# Lecture Notes: A Minibinder for a LAGLIDADG Homing Endonuclease

The target is a bacterial homing endonuclease LAGLIDADG domain-containing protein.

Target sequence: MSKNASGAGNQQGRPDESLGYYIAGFVDGEGSFHVAIQRNPSTKLGWQVIPELHISQHERNKHVLELIRNTLGCGYLKPNDRHKPNDNTWVFVVRSRKDLMEKVIPFFERYPLRTTKRHDFEKFATIVRKLHKKEHLTPAGLKAILQIAGSMNNNGAYRRIDIETILSHLEPSETVRRTP

Starting binder sequence: DEDAKYKYNEDAIELIEDILSFVFKKNGGYMEKMDKLLIKHQKKLVKIVEKNKNKKLSRLDYLKFAYKIVKKYAKKKGLSDSFLKSSFFSIANE

The predicted pose of the binder on its target:
């Protein structure tokens, strides 16, 4: 066991492997793979799809969010709600598409989630990959992305309204659409 | 390709977001500040692109617009010129 470490220059050591599985378990409990859908008239089809990883903790445990950030090598911390001064919850966020593609997705492919949240991760990763390939620039591609997002447990409430809105519009916004 | 401008715009928005995210990683930033800054910078990008709508804008032109917009804020927040230039070239060479 200990003797095969000589060929493991590219492998994370046992402390690194332990930390990887710890973080995966932590995300099973405290993490969320969000796909936000926002109206944005500057986009071709008028809608912007924003996948984000969120991990929440009370500020007394903020150091765990910092550990996760340092281990992934990406993301930032923010307070949960600026309108609630007694809300001592902090959120670790990764929203950079480059960081999601290069850091988050490979991490959870190597250290898989064990709860049903694994299915949300797989759908999230599929959406991120489709966005990376610019598939959202066609109506069919955007529809496929929105259908995947609507099937996620964390985004169920968005699916019907957003799909109907997009299908009813073929242009970015009413003001911009009247120009062509 | 008429759809090329939307791909270029997405790359430009990605550059802005990457640089702003790095600023907020450094400072432990506030999510509402990140969203507000992103919206503000995206609006500036729209204005510059509209000002140049009579030109055939390349991908590099979009990236240069985005870089100019976000660079001023990022330098105020302590990111070096060399880091920002490296981030620009990383995205430009994709």
């Amino acid at each position: 066991m200990s003797k095969n470490a000589s060929g493991a220059g590219n492998q994370q050591g046992r402390p690194d492997e332990s930390l990887g599985y710890y973080i995966a378990g932590f995300v099973d409990g405290e993490g969320s793979f969000h796909v936000a859908i926002q109206r944005n008239p500057s986009t071709k089809l008028g809608w912007q799809v924003i996948p984000e990883l969120h991990i929440s903790q009370h500020e007394r445990n903020k150091h765990v969010l910092e550990l996760i950030r340092n281990t992934l090598g990406c993301g930032y911390l923010k307070p949960n709600d600026r309108h609630k001064p007694n809300d001592n919850t902090w959120v670790f966020v990764v929203r950079s598409r480059k960081d999601l593609m290069e850091k988050v997705i490979p991490f959870f492919e190597r250290y898989p989630l064990r709860t049903t949240k694994r299915h949300d991760f797989e759908k999230f990763a599929t959406i991120v990959r489709k966005l990376h390939k610019k598939e959202h620039l066609t109506p069919a591609g955007l529809k496929a992305i929105l259908q995947i997002a609507g099937s996620m447990n964390n985004n169920g409430a968005y699916r019907r309204i957003d799909i109907e809105t997009i299908l009813s519009h073929l242009e970015p916004s009413e003001t911009v659409r009247r120009t062509p | 390709d008429e759809d090329a401008k939307y791909k270029y715009n997405e790359d430009a928005i990605e550059l802005i977001e990457d640089i702003l995210s790095f600023v907020f990683k450094k400072n432990g930033g506030y999510m509402e500040k990140m969203d507000k800054l992103l919206i503000k910078h995206q609006k500036k990008l729209v204005k510059i692109v509209e000002k140049n709508k009579n030109k055939k804008l390349s991908r590099l032109d979009y990236l240069k617009f985005a870089y100019k917009i976000v660079k001023k804020y990022a330098k105020k927040k302590g990111l070096s010129d060399s880091f920002l230039k490296s981030s620009f070239f990383s995205i430009a060479n994709e």

Every effect reported here rests on how a structure prediction model rates the interface; the structures are computed too, and nothing was measured.

## 1. Mutant Q42H

The starting design is the first reference. This mutant carries one swap, in the binder's helix 2: Gln42, a neutral polar residue, becomes histidine. In the reference, Gln42 makes only light contact with the target's Asn40 and Gln48.

Variant Q42H is predicted to behave as a badly compromised binder, and the reference stays as it was. The model finds no placement it trusts for the mutant, so there are no new contacts to read. Contacts as light as those of Gln42 do not explain so large a drop.

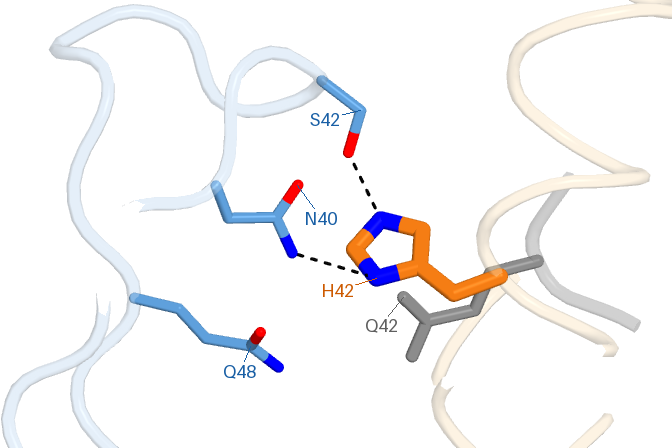
Q42H in close-up, with the old side chain in gray, the new one in orange and the target's Asn40, Ser42 and Gln48 in blue. Here and below, any dashes link polar atoms that lie close in one sampled model; the text follows the consensus of the predictions, so the two can differ.

## 2. Mutant Y30T

The swap is in the binder's loop between the helices, where Tyr30 lightly touches the target's Leu77 and Lys78. Threonine is much smaller and has no aromatic ring.

Y30T on the target: probable impairment, and a large one as modelled. The reference is kept. The predicted complex is too uncertain to show what Thr30 would touch. Loss of the ring may matter, but the slight contacts of Tyr30 are weak evidence for it.

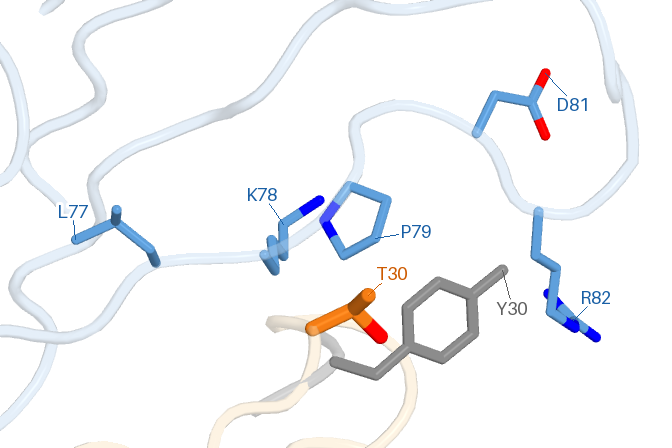
Y30T, laid onto the earlier design's pose, with the target's Leu77, Lys78, Pro79, Asp81 and Arg82.

## 3. Mutant D35Q

Asp35, in the binder's helix 2, forms a salt bridge with the target's Arg95. The swap to glutamine keeps a polar side chain but removes the negative charge.

Against the reference, D35Q is predicted to leave a far poorer binder, so it is not carried forward. No reliable pose emerges. The likely reason is the lost charge: neutral glutamine cannot form a salt bridge with Arg95.

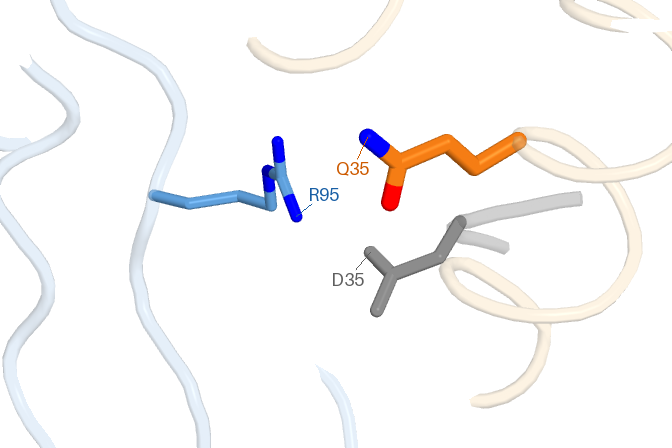
D35Q, laid onto the earlier design's pose, beside the target's Arg95.

## 4. Mutant G29M

Gly29 sits in the binder's loop, and its backbone hydrogen-bonds with the backbone of the target's Leu77. The swap to methionine adds a long, flexible side chain at a residue that had none.

Variant G29M is predicted to behave as a severely compromised binder, and the reference stands. The model cannot place the mutant with confidence. One plausible inference is that the added bulk is poorly tolerated where the two backbones come close.

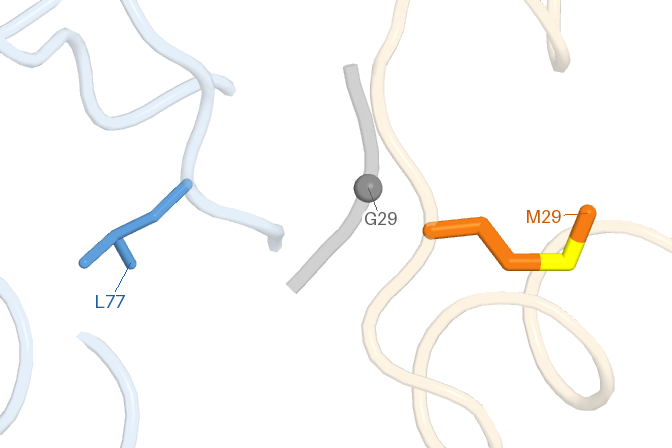
G29M in close-up, with the target's Leu77.

## 5. Mutant Y6V

Tyr6, in the binder's helix 1, packs against the target's Thr43, Lys44 and Leu137. Valine is also hydrophobic, but smaller and not aromatic.

Y6V on the target: probable impairment, again predicted to be large. The reference does not change. With no dependable pose, the contacts of Val6 remain unknown. Valine probably offers too little surface to replace a ring that reaches three target residues.

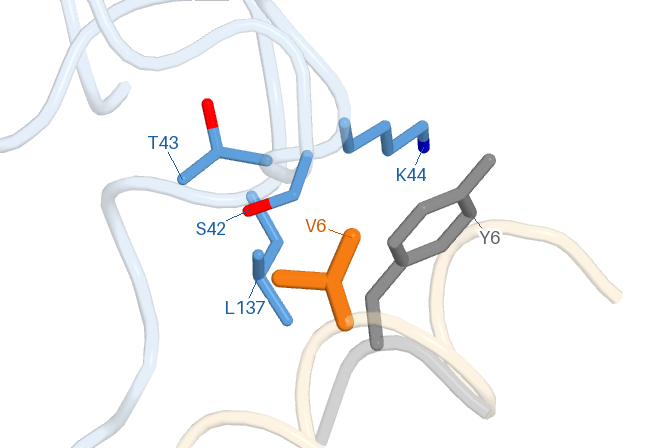
Y6V, laid onto the earlier design's pose, with the target's Ser42, Thr43, Lys44 and Leu137.

## 6. Mutant E14Q/E17T/F24D/Y30K

Three swaps fall in the binder's helix 1 and one in its loop. Glu14 lightly touches the target's Arg97, Glu17 forms a salt bridge with Arg95, and Phe24 packs on Tyr76. Tyr30, in the loop, has its light contacts with Leu77 and Lys78. The swaps remove two acids, replace an aromatic ring with an acid, and put a positive charge in the loop.

Against the reference, E14Q/E17T/F24D/Y30K is predicted to leave a far poorer binder, and it is set aside. The pose is not trustworthy. Losing the Glu17 charge and the Phe24 ring could both hurt, but the four swaps came together and their effects cannot be separated.

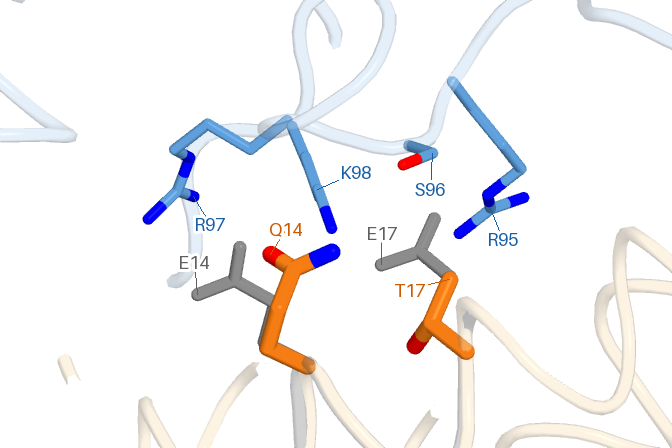
E14Q and E17T, laid onto the earlier design's pose, with the target's Arg95, Ser96, Arg97 and Lys98.

## 7. Mutant E10D/E14Q/Y30T/M31D

Again there are four swaps. In helix 1, Glu10 forms a salt bridge with the target's Arg97, packs on Lys134 and His136, and hydrogen-bonds to His136; aspartate keeps its charge on a shorter side chain. Glu14 lightly touches Arg97. In the loop, Tyr30 lightly touches Leu77 and Lys78. At the start of helix 2, Met31 packs on Lys78.

Variant E10D/E14Q/Y30T/M31D is predicted to behave as a greatly improved binder, and it becomes the new reference. Asp10 now bridges to both Arg97 and Lys134 and keeps its hydrogen bond to His136. Gln14 packs on Arg97, Thr30 packs on Trp90, and Asp31 only brushes Tyr76. Elsewhere, the binder's Asp18 gains packing on Lys98 and its Lys25 a hydrogen bond to the backbone of Gly73, while Tyr6 loses Leu137. The second bridge from Asp10 may contribute, but no single swap can claim the gain. Y30T alone was predicted to be harmful, so its effect seems to depend on its surroundings.

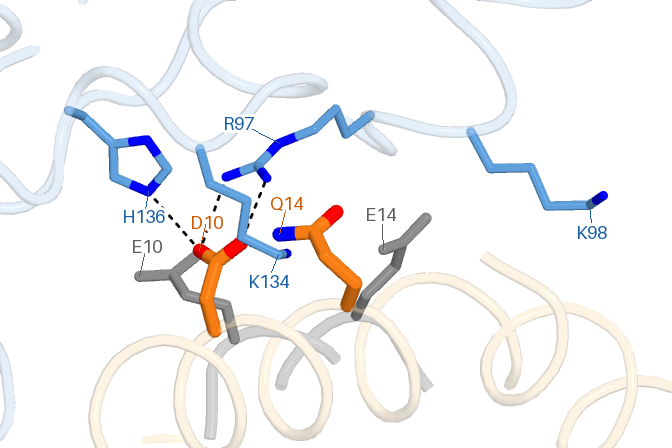
E10D and E14Q in close-up, with the target's Arg97, Lys98, Lys134 and His136.

## 8. Mutant D18E/E32K/D35L

The binder's Asp18, in helix 1, hydrogen-bonds to the target's Ser96 and packs on Lys98. In helix 2, Glu32 lightly touches Arg82, and Asp35 has no steady target contact in the current reference. The swaps lengthen one acid, reverse one charge, and turn the other acid into a greasy leucine.

D18E/E32K/D35L on the target: probable impairment, plain rather than extreme in the prediction. The reference is retained. The binder is modelled in a different pose, where Leu35 packs on Trp47, Ile161 and His169, while Glu18 and Lys32 only graze Arg160 and Thr165. A hydrophobic residue at 35 may favor this other surface, though the three swaps are not separated.

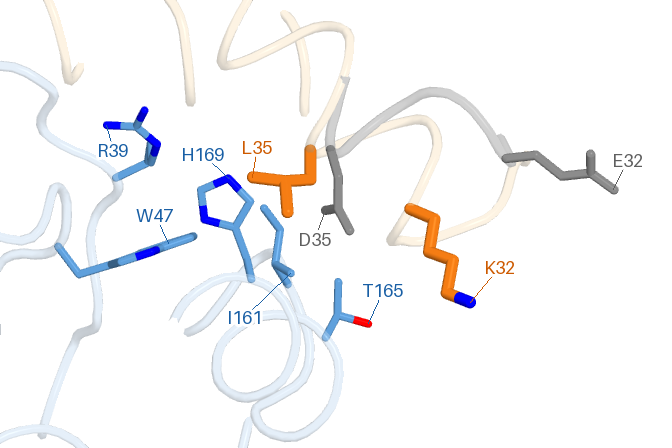
D35L and E32K, with the old binder laid onto the new pose, near the target's Arg39, Trp47, Ile161, Thr165 and His169.

## 9. Mutant D10L

Asp10 in the binder's helix 1 bridges to the target's Arg97 and Lys134, packs on Lys134 and hydrogen-bonds to His136. Leucine is similar in size but hydrophobic and uncharged.

Against the reference, D10L is predicted to leave a far poorer binder, and the reference holds. The model offers no credible pose. The probable reason is charge: leucine cannot answer two basic residues.

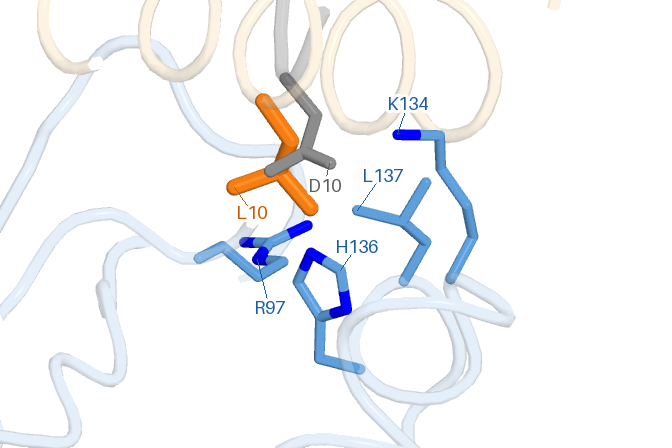
D10L, laid onto the earlier design's pose, with the target's Arg97, Lys134, His136 and Leu137.

## 10. Mutant S21I

Ser21, in the binder's helix 1, is small and polar and makes slight contact with the target's Ser96. Isoleucine is larger and hydrophobic.

Variant S21I is predicted to behave as an improved binder, by a plain margin, and becomes the reference. The pose shifts, and Ile21 packs on the target's Tyr76. The shift costs the binder Asp18's packing on Lys98, Lys25's hydrogen bond to Gly73 and Gly29's backbone pairing with Leu77. The new hydrophobic contact with an aromatic ring probably helps outweigh these losses.

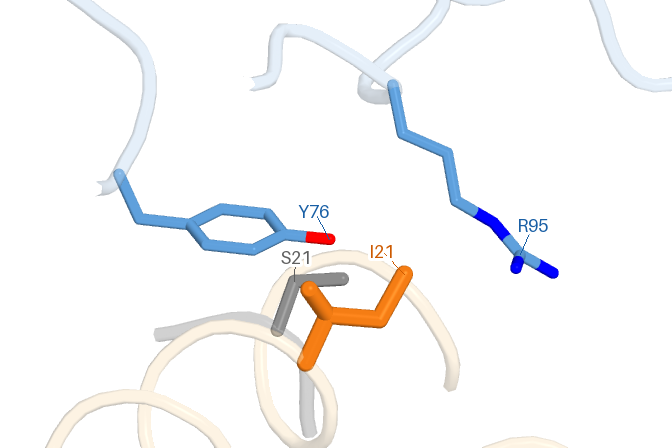
S21I, with the old binder laid onto the new pose, near the target's Tyr76 and Arg95.

## 11. Mutant E17N

Glu17, in the binder's helix 1, forms a salt bridge with the target's Arg95. Asparagine is shorter and neutral.

E17N on the target: probable impairment, with a large predicted loss. The mutant is dropped. Its pose is left unresolved. As at position 35, the likely cost is a negative charge facing Arg95.

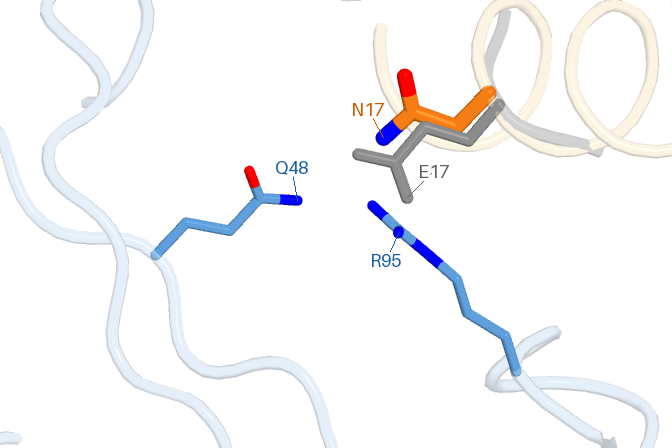
E17N, laid onto the earlier design's pose, with the target's Gln48 and Arg95.

## 12. Mutant Y6H/D10P/D18P

All three swaps are in the binder's helix 1. Tyr6 packs on the target's Lys44. Asp10 bridges to Arg97 and Lys134, packs on Lys134 and Leu137, and hydrogen-bonds to His136. Asp18 hydrogen-bonds to Ser96. Histidine replaces the tyrosine, and proline replaces both acids.

Against the reference, Y6H/D10P/D18P is predicted to leave a far poorer binder, and nothing is carried forward. No firm pose results. Proline is a known helix disruptor, so two of them in one helix are a likely problem, but the lost acids and the Tyr6 swap are mixed in.

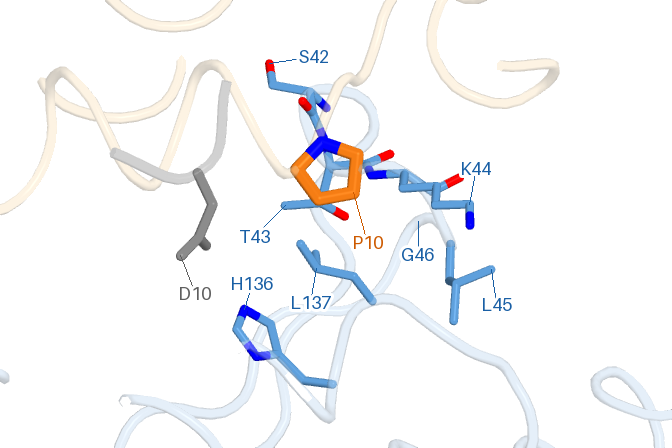
D10P, laid onto the earlier design's pose, with the target's Ser42, Thr43, Lys44, Leu45, Gly46, His136 and Leu137.

## 13. Mutant K25A

Lys25, late in the binder's helix 1, packs on the target's Tyr76. Alanine removes both the long chain and the positive charge.

Variant K25A is predicted to behave as an improved binder, a plain gain, and is the new reference. Ala25 touches Tyr76 only lightly, while the binder's Gln14 gains a hydrogen bond to Arg97. Removing a positive charge from a binder that faces many basic residues may help; the direct contacts at 25 do not explain the gain.

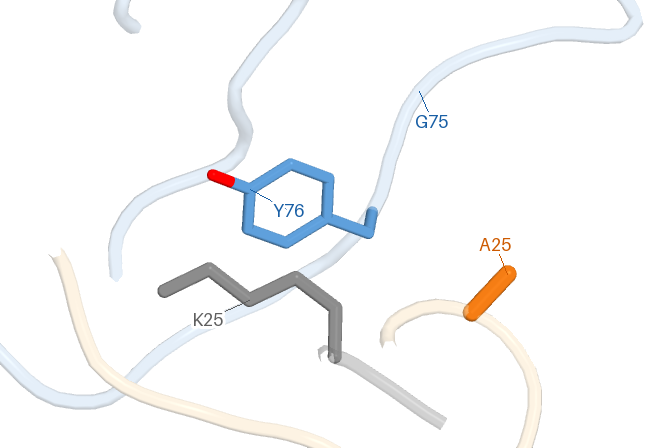
K25A, with the old binder laid onto the new pose, near the target's Gly75 and Tyr76.

## 14. Mutant A4I/I13M/M34L

Three hydrophobic residues are exchanged for others. In helix 1, the binder's Ala4 has no steady target contact, and Ile13 lightly touches the target's Ser42 and Gln48. In helix 2, Met34 lightly touches Tyr76 and Arg95.

A4I/I13M/M34L on the target: probable improvement, plain in size as predicted. It replaces the reference. Met13 now packs on Gln48 and Leu34 on Arg95, while Ile4 still has no steady contact. Elsewhere in the binder, Ala25 packs on Tyr76, Asp35 on Gln38 and Ile39 on Asn40. In exchange, Gln14 loses its hydrogen bond to Arg97, Phe24 its packing on Tyr76 and Asp31 its packing on Lys78. Firmer packing at 13 and 34 may help, but the swaps were not tried separately.

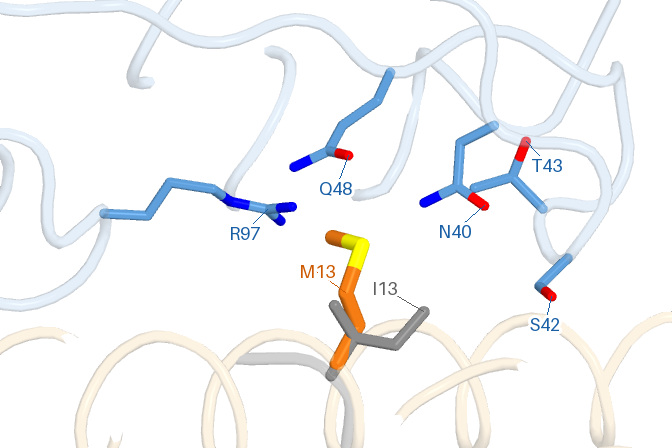
I13M in close-up, with the target's Asn40, Ser42, Thr43, Gln48 and Arg97.

## 15. Mutant Q14L

Gln14, in the binder's helix 1, packs on the target's Arg97. Leucine is of similar size but has no polar group.

Against the reference, Q14L is predicted to leave the binder essentially unchanged, so the reference stays. Leu14 packs on Arg97 just as Gln14 did. The binder's Glu17 gains packing on Arg95, while Asp10 loses its bridge to Arg97. The packing at 14 apparently does not need a polar end.

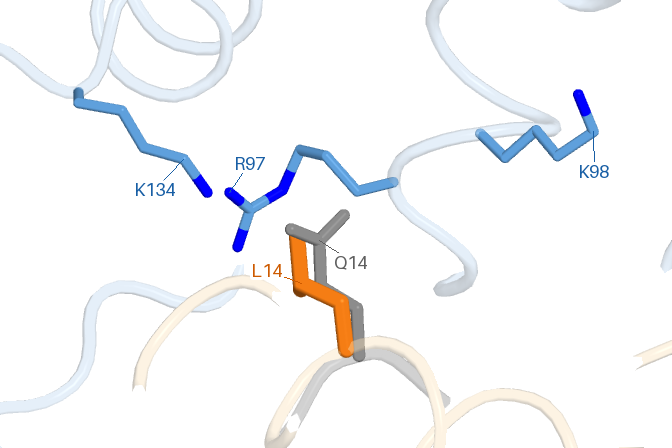
Q14L in close-up, with the target's Arg97, Lys98 and Lys134.

## 16. Mutant D3E/A25P/L34A/Q42K

Helix 1 of the binder takes two swaps: Asp3 forms a salt bridge with the target's Lys44, and Ala25 packs on Tyr76. Helix 2 takes the others: Leu34 packs on Arg95, and Gln42 hydrogen-bonds to Asn40 and packs on Ser42.

Variant D3E/A25P/L34A/Q42K is predicted to behave as a severely compromised binder, and the reference is unchanged. The model gives no usable pose. Proline in helix 1 and the smaller side chain at 34 are both plausible causes, but the group hides which swap matters most.

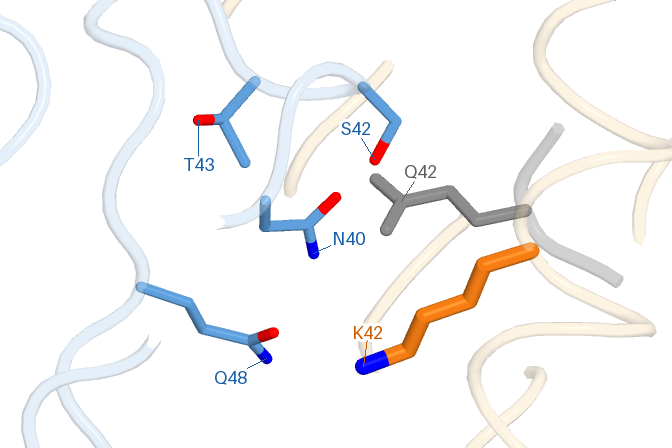
Q42K in close-up, with the target's Asn40, Ser42, Thr43 and Gln48.

## 17. Mutant D11P

Asp11, in the binder's helix 1, forms a salt bridge with the target's Lys134. Proline removes the charge and fits poorly inside a helix.

D11P on the target: probable impairment, large by prediction. The reference remains. The mutant's placement is unclear. Helix disruption and the lost charge are both likely contributors, and this swap cannot tell them apart.

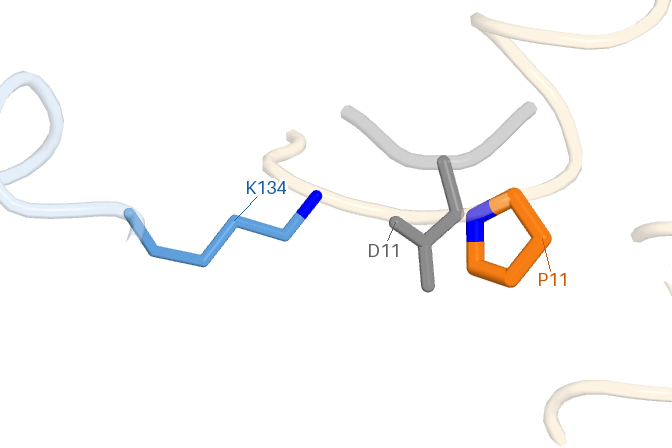
D11P, laid onto the earlier design's pose, with the target's Lys134.

## 18. Mutant M13E/Q14E/D18E

Three swaps in the binder's helix 1 all end in glutamate. Met13 packs on the target's Gln48, Gln14 packs on Arg97, and Asp18 hydrogen-bonds to Ser96.

Against the reference, M13E/Q14E/D18E is predicted to leave a far poorer binder, and it is not kept. Here the contacts can be read. Glu14 gains a salt bridge with Arg97, but Glu13 only skims Ser42 and Thr43, and Glu18 has no steady contact. The binder's Asn9 also loses its hydrogen bond to the backbone of Ser42, and Gln42 its packing there. One new salt bridge evidently does not make up for the combined changes.

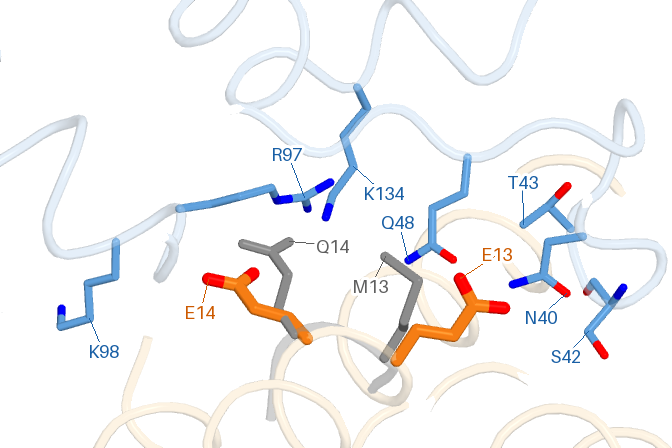
Q14E and M13E in close-up, with the target's Asn40, Ser42, Thr43, Gln48, Arg97, Lys98 and Lys134.

The overall best is therefore the mutant from trial 14, predicted to be far better than the starting design.

Final binder sequence: DEDIKYKYNDDAMQLIEDILIFVFAKNGGTDEKLDKLLIKHQKKLVKIVEKNKNKKLSRLDYLKFAYKIVKKYAKKKGLSDSFLKSSFFSIANE

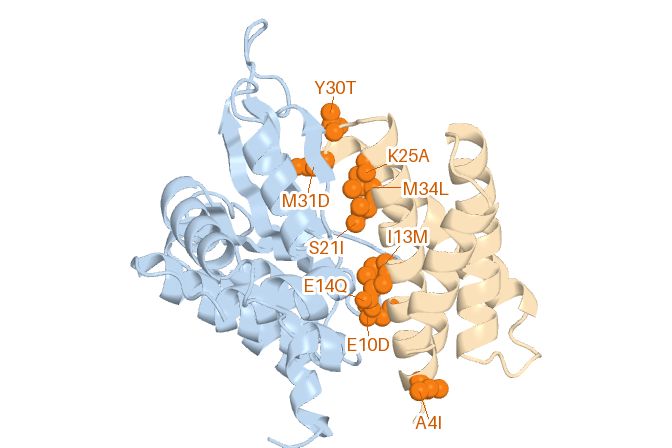
The whole final complex, with the target in pale blue, the binder in pale orange and the side chains that differ from the start as orange spheres.

## What This Target Wants from a Binder

The predictions favor a binder that meets a basic surface with well-placed acids. Positions 10, 17 and 35 carry much of this: the final design's Asp10 faces the target's Arg97 and Lys134, and its Glu17 and Asp35 face Arg95. Single swaps to neutral residues at each were predicted to be very costly. Asp3 and Asp11 also pair with lysines, though their swaps do not isolate the value of the charge. Acids are not welcome everywhere, however: adding glutamates at 13 and 14 while lengthening Asp18 gave a much poorer prediction.

Between the acids, the predictions favor side chains that pack. Isoleucine at 21 suits Tyr76, and tyrosine is favored over valine at 6. Methionine at 13 and leucine at 34 belong to an improved group, so their separate worth is uncertain. Position 14 accepts glutamine or leucine against Arg97. At 25, small alanine is preferred to lysine.

Glutamine at 42 and glycine at 29 look best left alone, though the contacts only partly say why. Threonine at 30 was unfavorable alone but part of a successful group, so it should be judged in context. Proline within helix 1 is best avoided: every mutant containing it was predicted to be far worse, even if other changes often shared the blame.